Scientist: An aspartate sits on a strand of our target, a bacterial ABC transporter ATP-binding protein. How does the nanobody meet it?

Target: MSSIVFENVSRVFQRNGEDLLTLDGISLDIHDKEFVAVVGPSGCGKTTCLRMAAGLEFPSSGAVSVAGKEVKRPGPERAVVFQQFALFPWKTVWENIDFGLRSKGLAQGERRDIIEKYLRLMNLTGCETAYPHQLSGGMQQRVAIARAYALNPGVLLMDEPFGALDAQTRVVMQEELVRLARLSPRTVMFITHAVEESVYLADRVVIMTSRPGRVKEIIDIKPVREAHHWDQYNKIEDVMDLESFVHLRTHIWKSLREEHAGREH

Starting nanobody, our first template: QVQLQESGGGLVQAGGSLRLSCAASGIISRAILMAWYRQTPGKQRERIAIIFRNGPTKYVDSVKGRFTISRDDAKNTMYLQMNSLIPEDTAVYYCNLQLRKNLEQEKFWGRGTQVTVSS

This is the structural model for those sequences.
């Protein structure tokens, strides 16, 4: 079954009598418990697609549905992790995660069990009473991801969640997210410009054209990951050395390079 | 370079119909966006109808149900069928076509055709 469906979605902005087409007939299904990464050039409409699934933007033509229902507003069945806004600064780590669980009416014991689980999975044990300003950027993003997973939403929408992190922290976060994704599968739409990140994390990678954005190609990663046993490695650099990984990365990189040159498809 | 030429405008009585044509010097099947605009004196151009590459159409509320945008790729022509015309439809009508070129969207405009609806 499809948890996120884009049906022939187009988006046009009008400003001062000028039209700018940003999305041109996007059709895409993201299946239940599938991790899909979306890559493409700057300005191709990746974030617009994510915002439509979130109910924060709407198509000019076509429709976006989540769990079989057309998206007409934001809703609790969809959790969003943004690069720039992660945490309530006046709440502790515990309180940031607990906030949404309290709103769902869960009992204190159940909330404690959930929060402790995701603190453990994200290596945040011992940080429960810290405020966001006391945390590194990487730790703040771990809390944001833990909060989103703890809510157990129908879908997770992630917009370049590691984009502001330094290279070493980013690698650690990627390794932690892939482990979390395997231990606790969710329906995920993940926006990134980083090809390695998309191949490492996703079940499928969607390549978008330059603006106006179209679906150029969809690449199945999961069968390759399973056939070549990528999950047997603990470190991303060991996976990235595998010929099967390098082949997919190079293919995607070349496809994106064509879009940087402005070629039509 | 694409050149656009509107035709079919003129004077019509309220309640009447007109069909505007927009002939293109290039292949319209490559257009990423095609639209009709209109302009009354003292106002900015208003987009009234749009046809997306894959066929869907969209209209401004004031013309919805009365106007129909269409395209004939074999003739490199876009049309605007205008039914149940009212005096408020009086304007200069422009066709617009956009192509993707490199990292930009090139826009082409016709010269416009006058539509006048008398009461």
């Amino acid at each position: 079954m499809s948890s996120i469906v884009f049906e022939n979605v187009s988006r046009v902005f009008q400003r001062n009598g000028e039209d700018l087409l940003t999305l041109d007939g996007i059709s895409l299904d993201i299946h239940d418990k599938e991790f899909v990464a979306v890559v493409g050039p700057s300005g191709c409409g990746k974030t617009t697609c994510l915002r439509m699934a979130a109910g924060l933007e709407f198509p000019s033509s076509g429709a976006v549905s989540v769990a079989g229902k057309e998206v007409k507003r934001p809703g609790p069945e969809r959790a969003v992790v943004f690069q720039q806004f992660a945490l309530f600064p006046w709440k502790t780590v515990w309180e940031n995660i607990d906030f949404g669980l309290r709103s769902k009416g869960l009992a204190q014991g159940e909330r404690r069990d959930i929060i402790e689980k995701y603190l453990r999975l994200m290596n945040l044990t011992g940080c429960e009473t810290a405020y966001p300003h006391q945390l590194s950027g990487g730790m703040q993003q771990r809390v944001a991801i833990a909060r989103a997973y703890a809510l157990n939403p129908g879908v997770l929408l992630m917009d370049e969640p590691f984009g502001a992190l330094d290279a070493q922290t980013r690698v650690v976060m990627q390794e932690e997210l892939v482990r979390l994704a395997r231990l606790s599968p969710r329906t995920v739409m993940f926006i990134t410009h980083a090809v390695e990140e998309s191949v490492y994390l996703a079940d499928r990678v969607v390549i978008m054209t330059s603006r106006p954005g179209r679906v150029k190609e969809i690449i199945d990663i999961k069968p390759v990951r399973e056939a070549h046993h990528w999950d047997q490695y603990n470190k991303i650099e060991d996976v990235m050395d595998l010929e099967s990984f390098v082949h997919l990365r190079t293919h995607i990189w070349k496809s994106l390079r064509e879009e940087h040159a402005g070629r039509e498809h | 370079q694409v050149q656009l030429q509107e035709s079919g405008g003129g004077l019509v009585q309220a309640g009447g119909s007109l069909r505007l044509s927009c002939a293109a010097s290039g292949i319209i099947s490559r257009a990423i966006l095609m639209a009709w605009y209109r302009q009354t004196p003292g106002k900015q151009r208003e987009r009234i109808a749009i046809i997306f590459r894959n066929g869907p159409t969209k209209y401004v509320d004031s013309v919805k149900g009365r106007f129909t945008i269409s395209r004939d790729d074999a003739k490199n022509t876009m049309y605007l069928q205008m039914n149940s015309l009212i005096p408020e439809d009086t304007a200069v009508y422009y066709c617009n076509l956009q192509l993707r070129k490199n990292l930009e969207q090139e826009k082409f405009w016709g010269r416009g055709t006058q539509v006048t609806v008398s009461s």

Colleague: All structures and binding effects here are computed from models, not measured. That target residue, Asp19, forms a salt bridge with the binder's Arg47 and hydrogen bonds with its Tyr37 and Gln98. Nearby, target Val12, Leu21 and Pro212 offer hydrophobic surface.

Scientist: What does Arg53Asp/Lys58Asn do in the binder's CDR2?

Colleague: Computed binding goes down sharply, and the variant cannot be placed reliably. Arg53 pairs with target Asp24, which an aspartate would probably repel. Lys58 only grazes target Ser60.

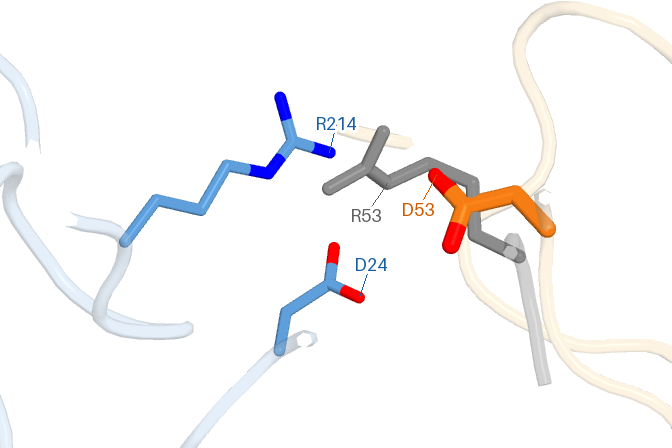
Arg53Asp overlaid on the earlier pose, with the old side chain gray, the new one orange, and target Asp24 and Arg214 blue. The close-ups each come from a single predicted structure, whose polar contacts are dashed; the discussion ignores those that don't recur across predictions.

Scientist: And Arg53Tyr/Asn102Tyr?

Colleague: The predicted effect is strongly negative, with no dependable pose. Tyrosine cannot replace the salt bridge to target Asp24, a likelier cause than losing the faint contact between CDR3's Asn102 and target Gly262.

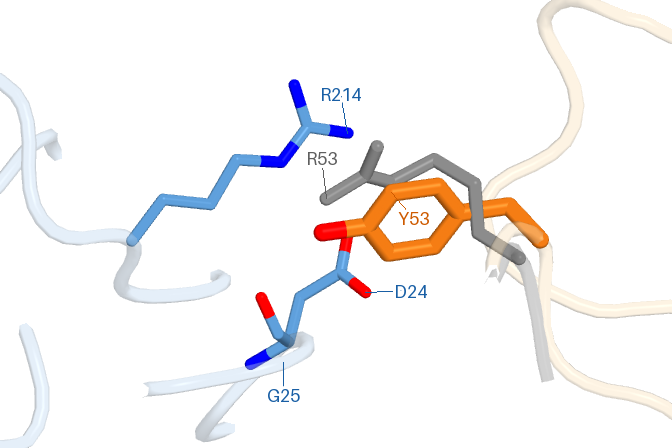
Arg53Tyr overlaid on the earlier pose, near target Asp24, Gly25 and Arg214.

Scientist: What about Ile32Leu/Gln98Asn, in CDR1 and CDR3?

Colleague: Computed binding goes up, making this the template. Leu32 keeps target Pro212 but leaves Leu21, while the shorter Asn98 still bonds to target Asp19's backbone. Binder Leu33 gains target Val12, though Arg100 loses its bridge to target Glu259. Neither mutation can be credited alone.

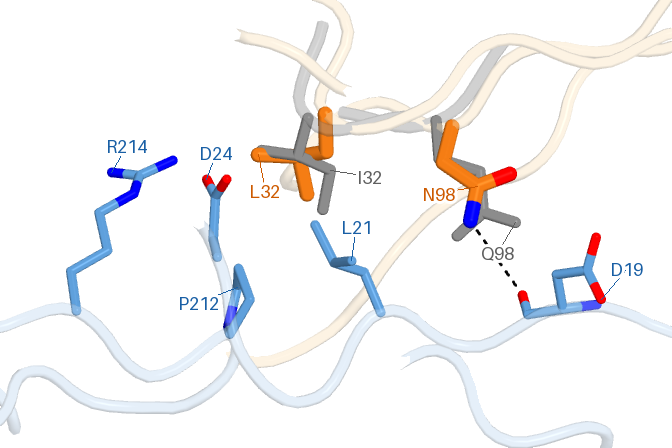
Ile32Leu/Gln98Asn with target Asp19, Leu21 and Pro212.

Scientist: How does Arg30Thr/Lys107Leu fare?

Colleague: It is predicted to be neutral, so the template stays. CDR1's position 30 makes no lasting contact either way. In CDR3, Leu107 still rests against target Glu18 but loses lysine's bond to the Asp19 backbone; new packing elsewhere may compensate.

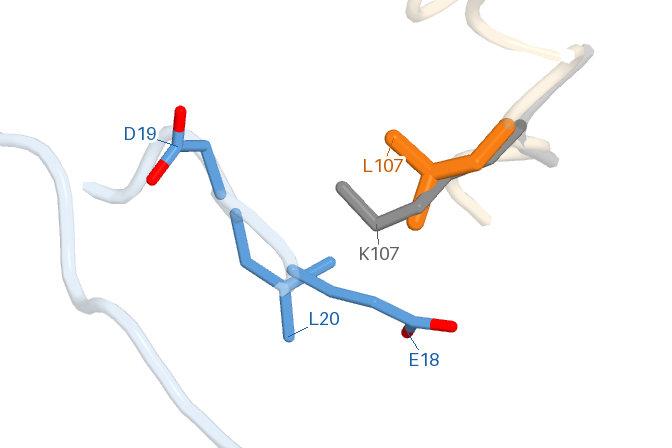
Lys107Leu beside target Glu18, Asp19 and Leu20.

Scientist: And Lys58Tyr/Arg100Ser?

Colleague: Computed binding drops steeply, leaving the pose uncertain. CDR3's Arg100 hydrogen-bonds to target Ser210 and pairs with Glu264. Serine lacks that reach and charge, although a bulky tyrosine near target Ser60 could also be responsible.

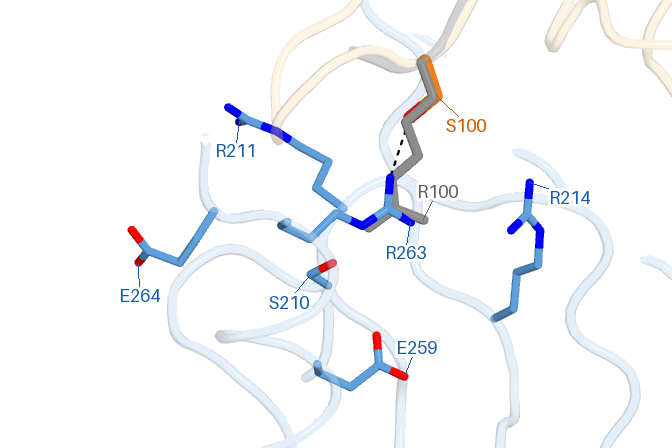
Arg100Ser with target Ser210, Arg211 and Glu264.

Scientist: What comes of Leu32Tyr/Lys107Leu?

Colleague: The predicted effect is negative. Tyr32 touches target Leu21 as well as Pro212, while Leu107 again gives up the backbone bond. Since Lys107Leu is tolerated in the earlier pair, suspicion falls on tyrosine, though its contacts don't show why.

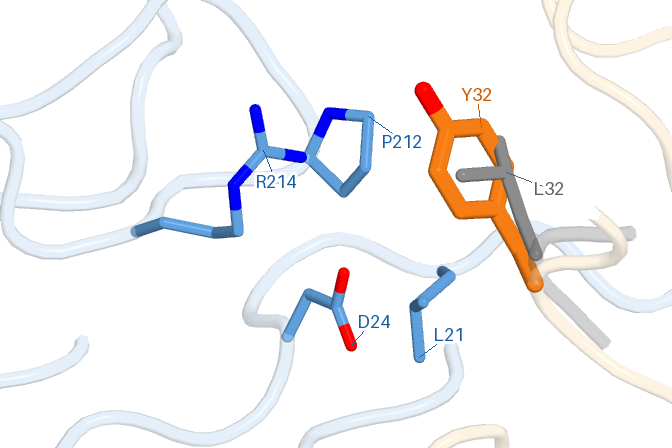
Leu32Tyr near target Leu21 and Pro212.

Scientist: What about Leu32Glu/Asn98Arg?

Colleague: That is predicted to be highly deleterious, and no trustworthy pose emerges. Glutamate puts charge where leucine meets the target's nonpolar Pro212, and arginine may be too long for asparagine's place beside the Asp19 backbone.

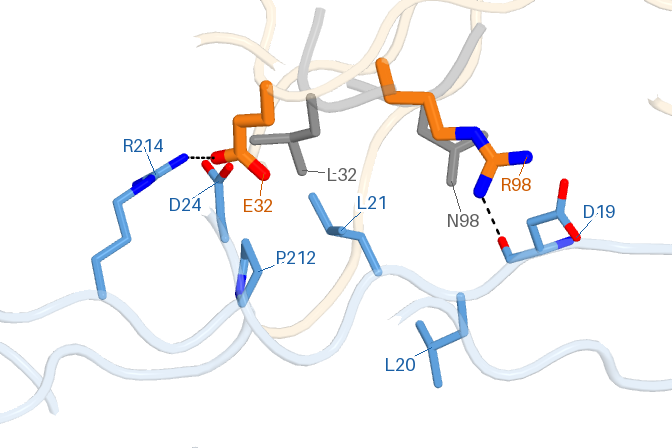
Leu32Glu/Asn98Arg with target Asp19, Leu21 and Pro212.

Scientist: And Leu33Trp/Arg53Ser?

Colleague: Computed binding falls a long way, without a reliable placement. Serine cannot form the salt bridge to target Asp24, and tryptophan may crowd the spot where CDR1's Leu33 lies against target Val12 and Asp19.

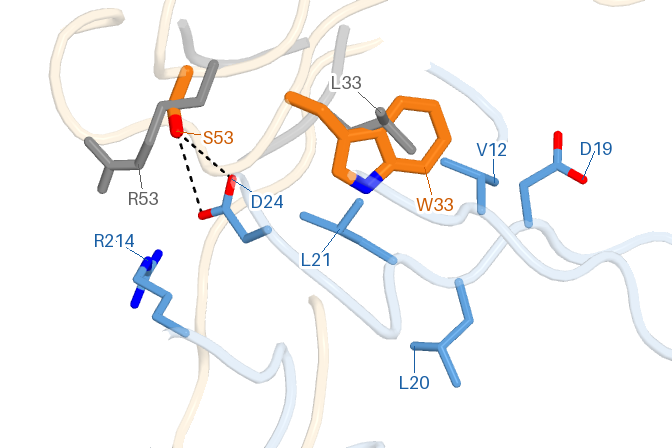
Leu33Trp/Arg53Ser with target Val12, Asp19 and Asp24.

Scientist: How does Leu33Phe/Pro56Gly fare?

Colleague: It is predicted to be beneficial and becomes the template. Phe33 keeps target Asp19 and trades Val12 for Leu21. Binder Leu32 and Ile50 gain target Leu21 and Val12 respectively, while CDR2's Gly56, like the proline, scarcely meets the target. Better hydrophobic packing plausibly outweighs the hydrogen bonds lost by binder Asn54 and Asn98, but either mutation could contribute.

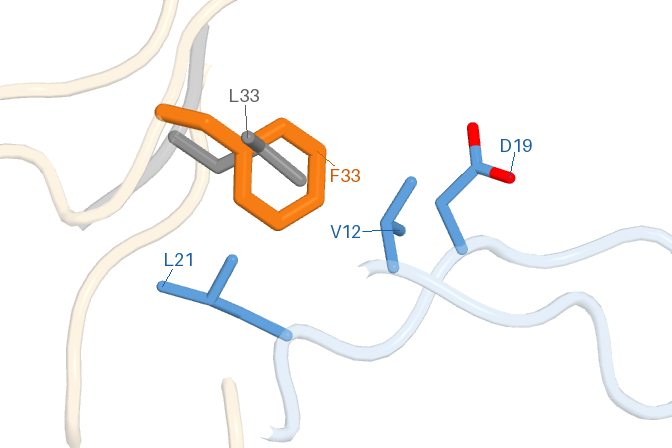
Leu33Phe among target Val12, Asp19 and Leu21.

Scientist: What does Phe52Asn/Arg53Asp do?

Colleague: Its predicted effect is severely negative, with the pose unresolved. CDR2's Phe52 spans target Ser10, Val12, Leu21, Ser60 and Ser61. A small polar asparagine probably cannot cover that surface, and Asp53 again sets an acid against target Asp24.

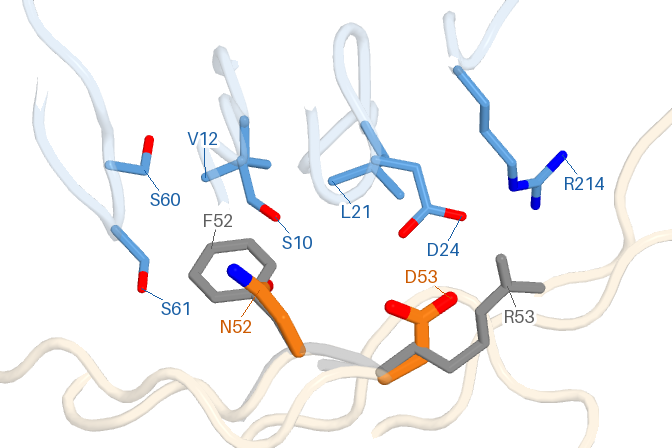
Phe52Asn/Arg53Asp overlaid on the earlier pose, near target Val12, Leu21 and Asp24.

Scientist: And Lys58Asn/Asn102Asp?

Colleague: Computed binding goes up, and both mutations join the template. Where lysine simply leans on target Ser60, Asn58 adds a hydrogen bond to its backbone. Binder Phe33 also picks up target Val12. Position 102 has no stable contact before or after, so the amide is the likelier contributor. This also points to Arg53Asp as the first variant's problem.

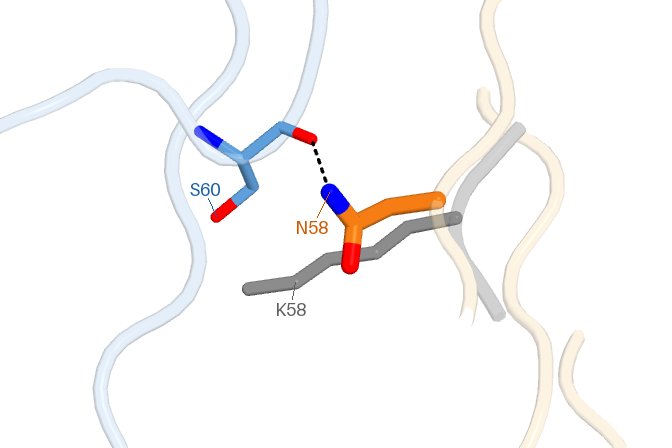
Lys58Asn beside target Ser60.

Scientist: What about Asp102Ser/Lys107Asn?

Colleague: Computed binding holds level, and the template is unchanged. Asn107 preserves lysine's packing against target Glu18 and its bond to the Asp19 backbone. An added hydrogen bond to Glu18 brings no evident gain, and Ser102 finds no steady partner.

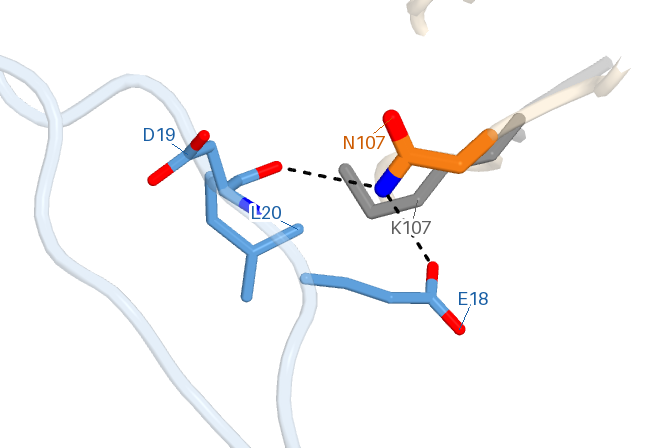
Lys107Asn beside target Glu18, Asp19 and Leu20.

Scientist: And Gly56Arg/Lys107Arg?

Colleague: This variant is predicted to be strongly deleterious. Arg107 retains lysine's contacts, and Arg56 reaches target Asn8. However, binder Phe33 and Ile50 lose target Val12, and Phe52 loses target Ser60. Replacing glycine with a long side chain may shift CDR2 and loosen that packing.

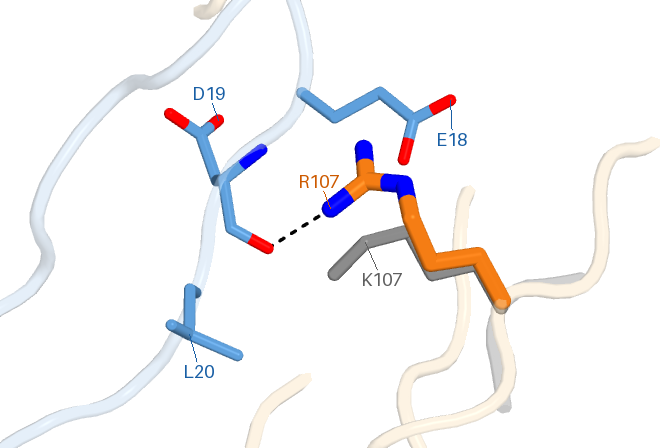
Lys107Arg beside target Glu18, Asp19 and Leu20.

Scientist: What comes of Phe52Asn/Gly56Tyr?

Colleague: Computed binding goes far down, with no credible pose. The variant removes Phe52's broad contact around target Val12 and Leu21 and adds bulk at position 56. Either could explain the loss.

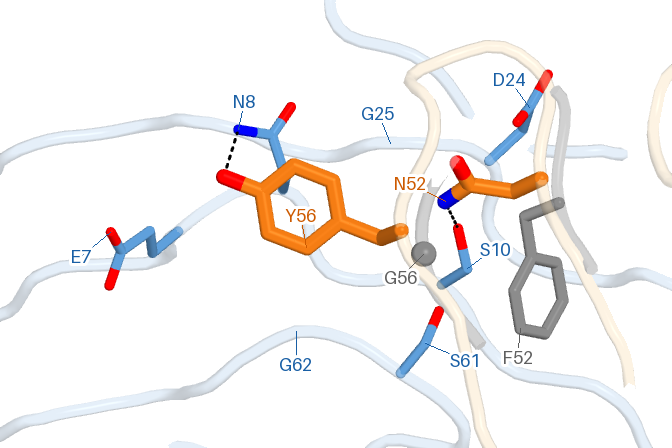
Phe52Asn/Gly56Tyr near target Asn8, Ser10 and Ser61.

Scientist: How does Leu99Arg/Asp102Ser fare in CDR3?

Colleague: The predicted effect is neutral, so neither mutation is kept. Position 99 makes no sustained contact as leucine or arginine, and Ser102 merely brushes target Glu264.

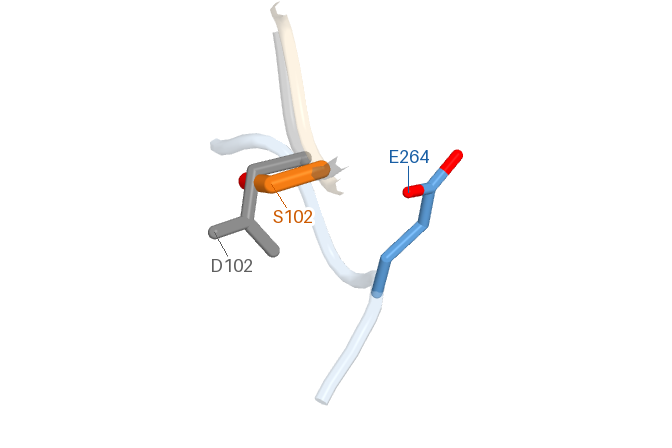
Asp102Ser near target Glu264.

Scientist: And Arg100Leu/Asp102Ser?

Colleague: Computed binding is about the same, and the template stands. In this template, Arg100 bonds to target Ser210 and the Arg211 backbone but sits near the like charge of Arg214. Leu100 instead lies against target Pro212, perhaps an even exchange, while Ser102 grazes target His265. Arginine thus looks replaceable here; the earlier serine variant may suffer from its small size or from the accompanying Tyr58.

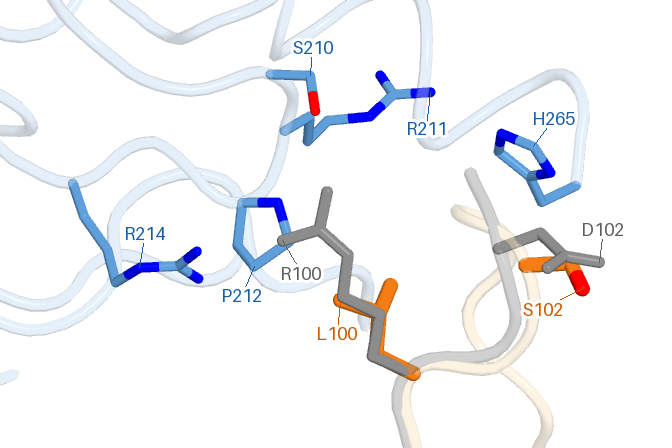
Arg100Leu/Asp102Ser with target Ser210, Arg211, Pro212, Arg214 and His265.

Scientist: Which design comes out best overall?

Colleague: The one carrying Ile32Leu/Leu33Phe/Pro56Gly/Lys58Asn/Gln98Asn/Asn102Asp. Its predicted binding is far better than the starting nanobody's, with moderate confidence in the modelled interface.

Its sequence: QVQLQESGGGLVQAGGSLRLSCAASGIISRALFMAWYRQTPGKQRERIAIIFRNGGTNYVDSVKGRFTISRDDAKNTMYLQMNSLIPEDTAVYYCNLNLRKDLEQEKFWGRGTQVTVSS

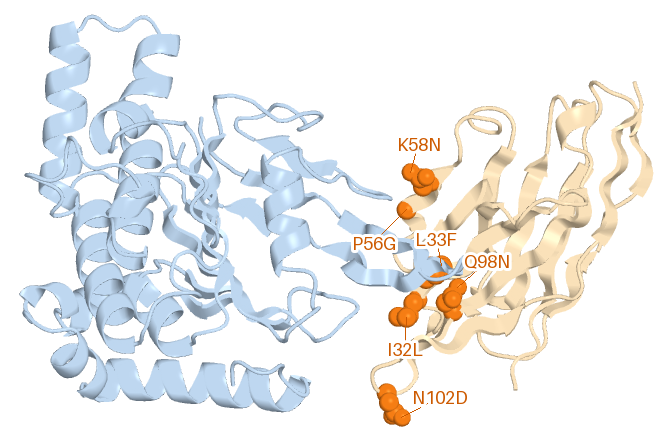
The final complex, with the target pale blue, the binder pale orange and side chains that differ from the start as orange spheres.

Scientist: So what does this target want from a binder?

Colleague: The predictions favor hydrophobic cover over target Val12, Leu21 and Pro212, supplied by the binder's aliphatic Leu32 and Ile50 and aromatic Phe33 and Phe52. Around that, they favor a positive Arg53 facing target Asp24 and a short amide, Asn58, at the backbone of target Ser60. Binder Tyr37 and Arg47 hold target Asp19, and Gln105 bonds to the backbone of target Leu21, though no variant tests those three.

Binder positions 102 and 107 accept several side chains, and 100 accepts arginine or leucine. Because the mutations come in pairs, the cautions are inferences: avoid removing Arg53 or the Phe52 ring, placing an acid or tyrosine at 32, or adding bulk at 56.